# Shaping a minibinder against an Arachis TPR domain protein

Our target was an At2g35280-like TPR domain-containing protein from Arachis: MHQQGRNFLARCRQSGHLEILFRDAVSDLFLGGCHFAGMEMMHAVAAHGHSAAQYTVSMMLMLGDDVEAKNKGLETFRGLEAVGSLTICKLVFRDVIQGSWTHLRHVPVLNGENLVCVSHACPSRGNMGAIYHHQRYGRGWHVNDGDGGAAHIPCVHCRADYKLILFVHLFDS

We started from this 66-residue, three-helix minibinder: SPFRDSPKFRRLLRRFLRLYRRWKAGQISFLEFEDEADAAIEASGLSEEEAEELVDEFLERIARMR

Predicted structure:
């Protein structure tokens, strides 16, 4: 039995300081810090209810190679989608990295081999394919669509891939 | 606050910062960092208000390190 929960993070949440820990984790993950410590902190902050941390964990898990991790990321994605917080979480994350984008490290990559949607029969997948291969066919779709394009995508896996494209493009800016 | 000006506060804050650096260096896990921080608060007999003051100053310090 743990003592009344972990007191340190509970105190951080009560004081409104989880945002400091979120920014610290982002710095470790993408600005040259200790990547493992960054993932540890991001998971911990997400578990204590920080929505942008939940968003970041969701995106990073879905981009990985492990099927169980990808499914966990998708589950988190569906939760954020259901409460309508995906757009604001992306903007919060963008705000943290935008001032430092020329110093980014460990930039995430999305390509045809790590997509969440693996069904070639899915009608939505054709449009996403053009976006994923923008370098070969130009830059593909512009990201100024925001979340408007996702509303027309009935497949949850393709909606996740669309949001992953938006997430990865934050690192190109 | 009299606590924030005390030598006890300064020693505890330095301990928190050393734990943080050890965690960032990969010497301890985040769970170990949390356990040690909580243990330091409990062993020092801090009130809840004093513990909150210590954590607040620690967080302000790491925010300035960015």
């Amino acid at each position: 039995m743990h003592q009344q929960g972990r007191n340190f993070l509970a105190r951080c949440r009560q004081s409104g300081h989880l945002e400091i820990l979120f920014r610290d984790a982002v710095s470790d993950l993408f600005l040259g810090g200790c990547h493992f410590a960054g993932m540890e902190m991001m998971h911990a902050v997400a578990a204590h209810g920080h929505s942008a941390a939940q968003y970041t964990v969701s995106m990073m898990l879905m981009l990985g190679d492990d099927v169980e991790a990808k499914n966990k990321g998708l589950e988190t994605f569906r939760g954020l989608e259901a409460v309508g917080s995906l757009t604001i979480c992306k903007l919060v994350f963008r705000d943290v990295i935008q001032g430092s984008w020329t110093h980014l490290r460990h930039v995430p990559v999305l390509n045809g081999e790590n997509l969440v949607c693996v069904s070639h029969a899915c009608p939505s997948r054709g449009n996403m394919g053009a976006i994923y291969h923008h370098q070969r066919y130009g830059r593909g779709w512009h990201v100024n669509d925001g979340d408007g394009g996702a509303a027309h995508i009935p497949c949850v896996h393709c909606r996740a891939d669309y949001k992953l494209i938006l997430f990865v493009h934050l690192f190109d800016s | 606050s009299p606590f924030r000006d005390s030598p006890k506060f300064r020693r505890l804050l330095r301990r928190f910062l050393r734990l943080y650096r050890r965690w960032k260096a990969g010497q301890i896990s985040f769970l170990e960092f949390e356990d040690e921080a909580d243990a330091a608060i409990e062993a020092s007999g801090l009130s809840e208000e004093e513990a909150e003051e210590l954590v607040d100053e620690f967080l302000e310090r790491i925010a300035r390190m960015r």

The site was mostly helical. On the target, F8, L9, C12, I20, L21, A37, M41 and A44 offered nonpolar surface, R11 and R23 carried positive charge, and D24, D28 and E40 negative charge. R6 and N7 lay in a loop.

Every structure and binding effect you will hear about came from a model, and experiments might tell a different story. Each trial made one substitution in the reference, the best design up to that point.

## Around the rim and the nonpolar surface

We began with K24I, in helix 1. Carrying it, the binder was predicted to be severely impaired relative to the starting design. The lysine had formed salt bridges with the target's D24 and D28, which isoleucine cannot do, and the variant had no reliable pose.

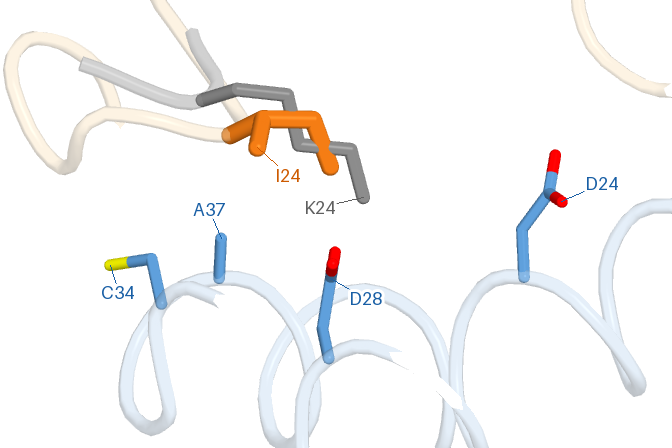
K24I near target D24 and D28, with the old side chain gray, the new one orange and target residues blue. Throughout, dashed lines are the polar contacts of just the one model drawn; some don't hold up in repeat predictions, and the text doesn't count them.

Trial 2, L59F in helix 3, likely made a looser binder. Leucine had rested against the target's C12, H17, I20 and L21. The larger, rigid ring may have crowded that surface, though the modelled pose was too uncertain to tell.

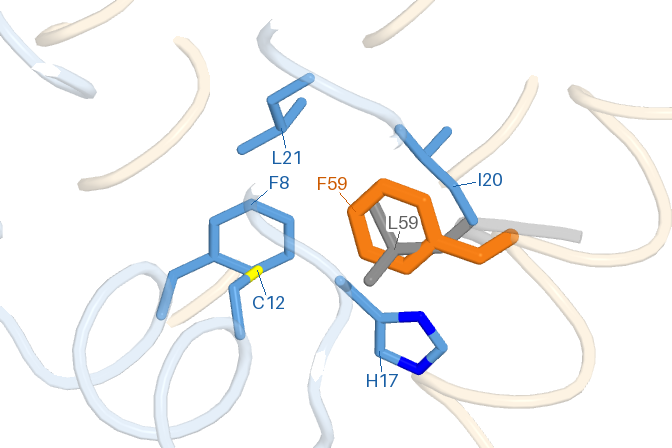
L59F with target C12, H17, I20 and L21.

In trial 3, D38W in helix 2 reduced predicted binding. Aspartate had hydrogen-bonded to the backbone of the target's N7 and F8. No dependable pose emerged, but tryptophan plausibly added bulk where a small hydrogen-bond acceptor had fitted.

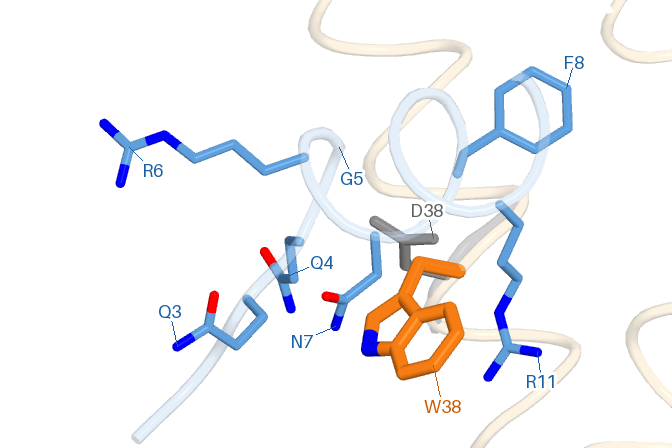
D38W beside target R6, N7 and F8.

With F30N, also in helix 2, computed binding was greatly weakened. Phenylalanine had lain across the target's L9, E40, M41 and A44. Asparagine is short and polar, and probably covered too little of that patch, although its placement was uncertain.

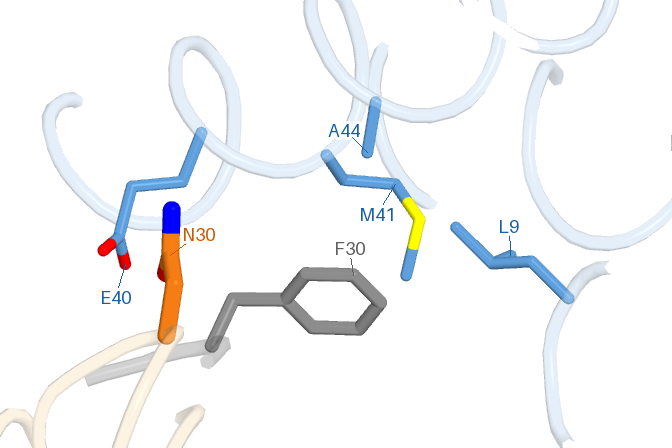
F30N, laid onto the earlier design's pose, with target L9, E40, M41 and A44.

Trial 5, R66E at the binder's tail, likely loosened binding a great deal. Arginine had made a salt bridge with the target's D24 and hydrogen bonds to its backbone and to S27. The model could not place the variant confidently, but glutamate would presumably repel that acidic neighborhood.

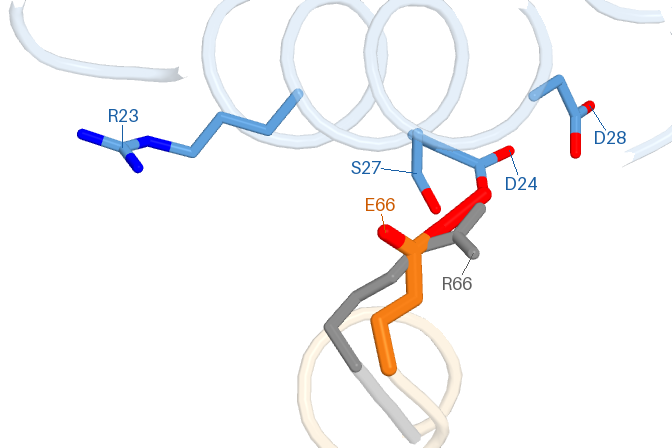
R66E near target R23, D24, S27 and D28.

Next, A51Q in helix 3 lowered predicted binding. Alanine had sat against the target's R11, perhaps leaving little room for a longer side chain. Again we had no trustworthy pose, so the reference remained the starting design.

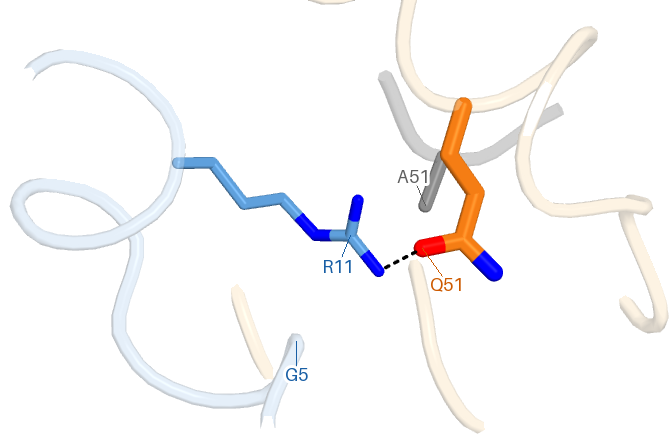
A51Q with target G5 and R11.

## The aromatic contacts

Carrying W23F in helix 1, the binder improved in predicted binding and became the reference. Phenylalanine kept tryptophan's contacts with the target's A37 and M41 but gave up a hydrogen bond to E40. The binder's Y20 now reached M41, so the smaller ring may have allowed closer packing. The gain came even though the binder's R66 lost its salt bridge and approached the like-charged target R23.

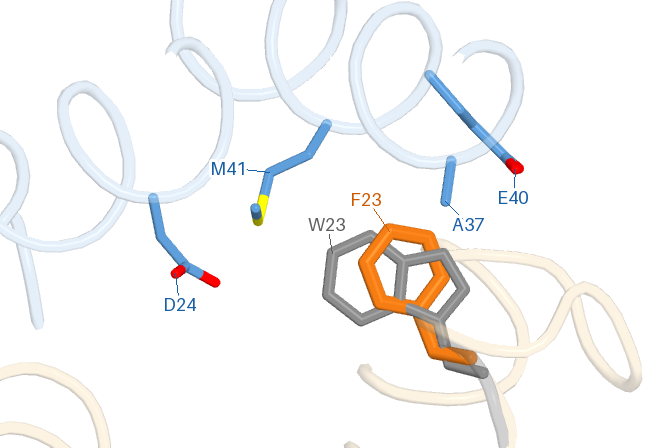
W23F with target A37, E40 and M41.

Trial 8, F33V in helix 2, likely gave a looser binder. Phenylalanine had touched the target's F8, whereas valine made no lasting contact. New contacts elsewhere, including a salt bridge from binder D38 to target R11, apparently did not compensate.

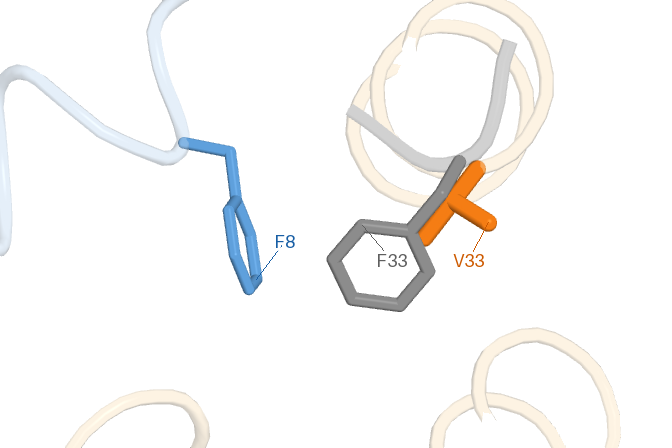
F33V beside target F8.

In trial 9, F30R left predicted binding about the same, and we kept phenylalanine. Arginine lost the target's L9 but still lay against E40, M41 and A44, and hydrogen-bonded to the backbone of E40. Why might it serve where asparagine had not? Its long hydrocarbon stem could probably cover much of the same surface.

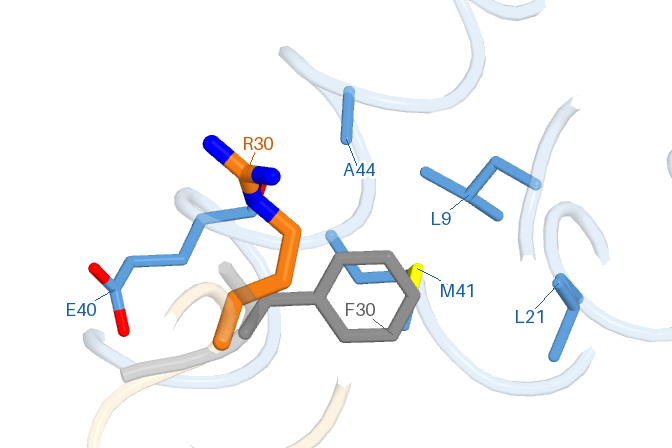
F30R with target L9, E40, M41 and A44.

## The target's loop and charged residues

With D38F, the binder was predicted to be badly impaired. Phenylalanine lay against the target's Q4, G5 and R6, and the hydrogen bonds to the backbone of N7 and F8 disappeared. Together with tryptophan, this suggested that aromatic bulk was a poor exchange for those bonds.

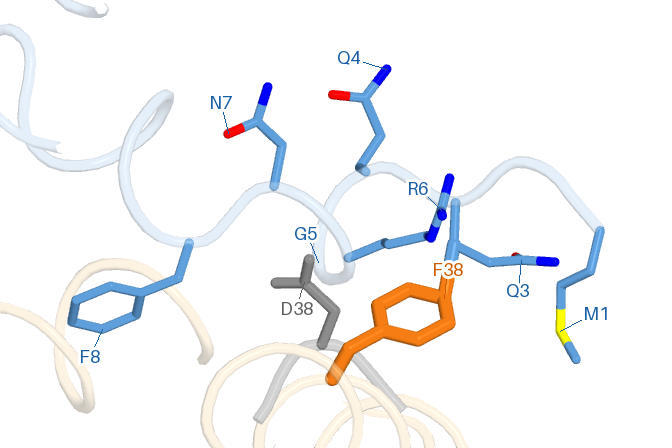
D38F along target residues Q3 to F8.

Trial 11, K24M, likely made a far looser binder. Methionine roughly matches lysine's length and flexibility, but cannot form its salt bridges to the target's D24 and D28. As with isoleucine, no reliable pose emerged, and the missing charge was the simplest explanation for both.

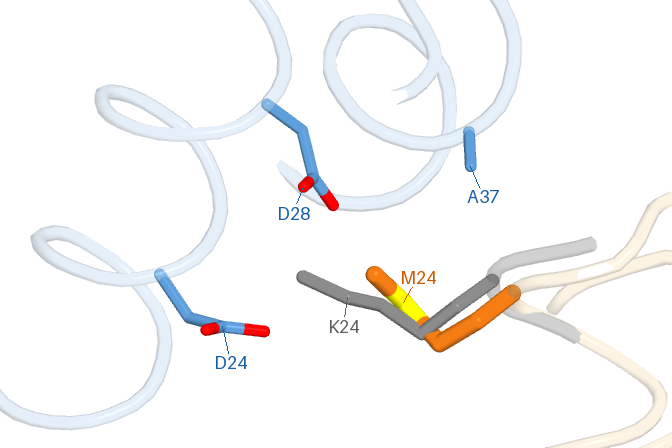
K24M near target D24 and D28.

In trial 12, E52D in helix 3 boosted predicted binding and joined W23F in the reference. Glutamate had made no persistent contact, while aspartate formed a salt bridge with the target's R11. The shorter side chain may have held its charge in a better place. The binder's R66 also lost its close approach to target R23.

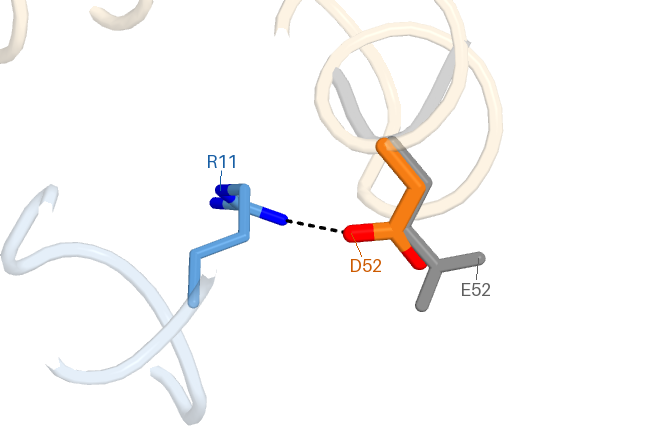
E52D beside target R11.

Carrying the same kind of shortening in helix 2, E34D, the binder was sharply impaired in the prediction. Like glutamate, aspartate touched the target's L9, and it added hydrogen bonds to the backbone of F8 and L9. The binder's D38, however, lost its own bond to F8. Perhaps the shorter residue disturbed the local fit, but the contacts hardly explained so large a drop.

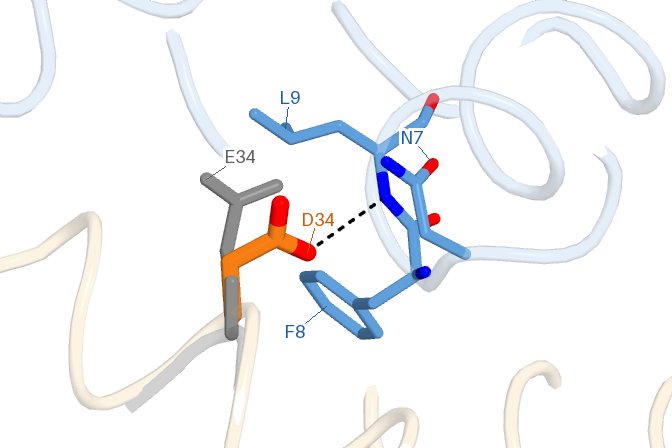
E34D with target N7, F8 and L9.

## Where helices 2 and 3 met the target

Trial 14, L59A, likely made a tighter binder, and it was carried into the reference. Leucine had been touching the target's C12, H17 and L21; alanine touched only H17. Elsewhere, binder F16 reached target F8, and binder R66 settled against target R23. Recall the result with phenylalanine: both suggested that less bulk here let the surfaces sit together more comfortably.

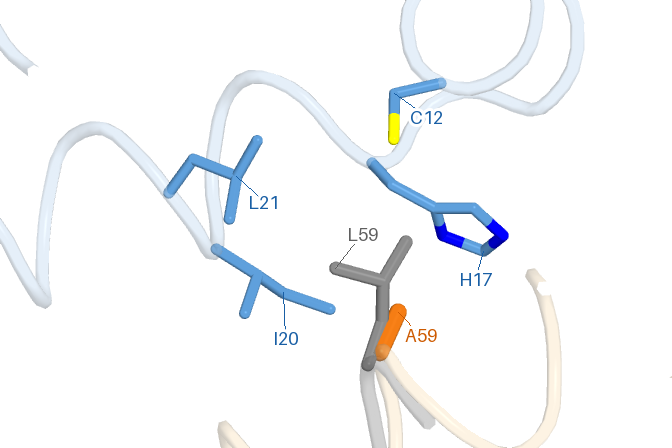
L59A with target C12, H17, I20 and L21.

In trial 15, F30P cut predicted binding steeply. Proline kept only a contact with the target's E40, losing L9, M41, A44 and the backbone hydrogen bond. Like asparagine, it probably lacked the reach, and it also has no backbone NH to donate.

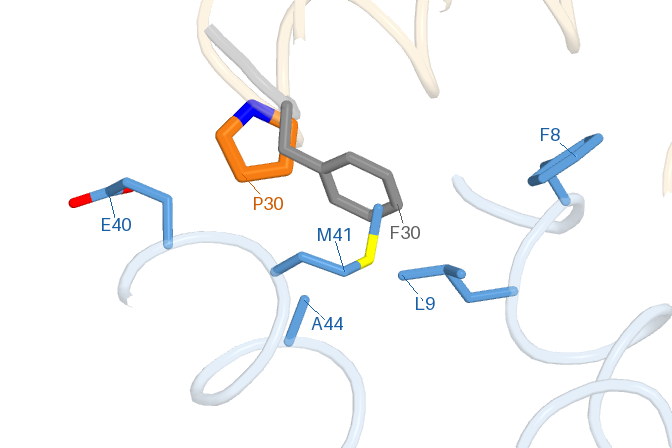
F30P with target L9, E40, M41 and A44.

With E34K, computed binding was weakened. In this reference, glutamate touched the target's F8 and L9 and hydrogen-bonded to the backbone of L9; lysine kept only the packing against L9. Taken with aspartate, this suggested that both glutamate's length and its acidic tip mattered.

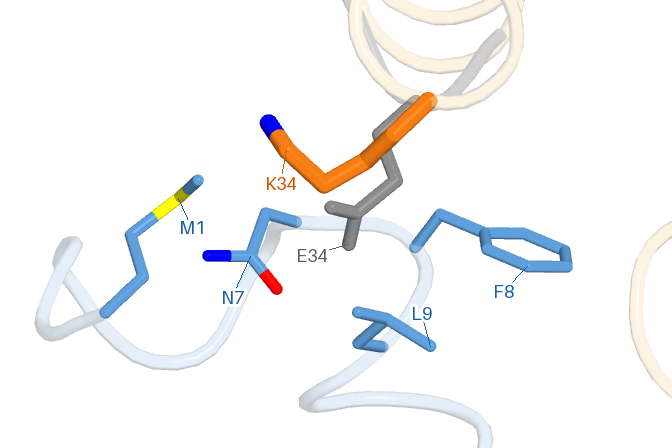
E34K near target N7, F8 and L9.

Trial 17, D52Y, likely made the binder neither tighter nor looser, so aspartate stayed. Tyrosine traded the salt bridge for packing against the target's R11 and Q14, while binder D35 gained a salt bridge to target R6. These gains may have offset the loss.

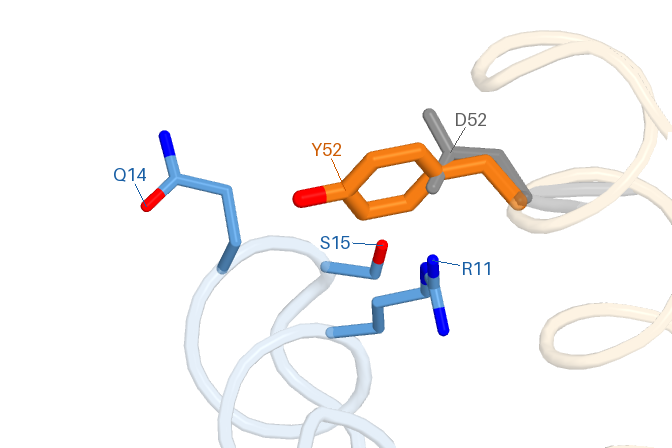
D52Y with target R11, Q14 and S15.

## The interface as a whole

The best design combined W23F, E52D and L59A. It had a confidently modelled interface and was predicted to bind far better than the start.

Here is its sequence: SPFRDSPKFRRLLRRFLRLYRRFKAGQISFLEFEDEADAAIEASGLSEEEADELVDEFAERIARMR

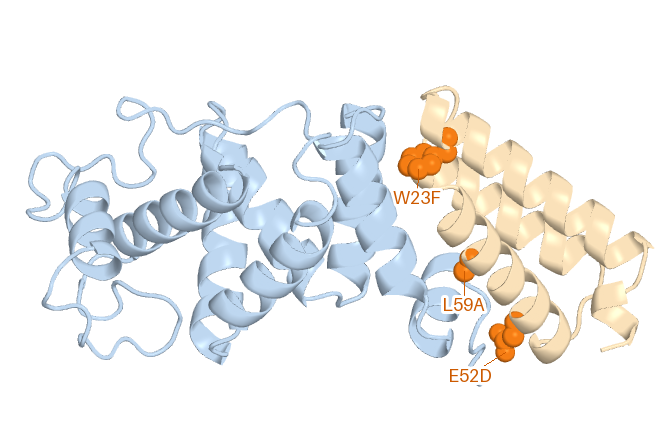
The final complex, with the target pale blue, the binder pale orange and the side chains that differ from the start as orange spheres.

So what did this target want? The predictions favored nonpolar cover on two patches. Binder F33 lay on target F8, along with F16, V55 and F58, while binder F23 and F30 covered the area around target M41. Position 23 preferred phenylalanine to tryptophan. Position 30 seemed to need reach, from phenylalanine or arginine, and position 59, facing target H17, did best with little alanine.

Around those patches, the predictions favored lysine at binder position 24, opposite target D24 and D28, and binder E34 and D38 beside the backbone of target F8 and L9. Next to target R11, they favored alanine over glutamine at binder position 51, and aspartate or tyrosine at 52.

On the binder, they argued against aromatic bulk at 38 or 59, short side chains at 30 or 33, nonpolar replacements at 24, aspartate or lysine at 34, and glutamate at 66. Throughout, a side chain's fit seemed to matter more than how many contacts it made.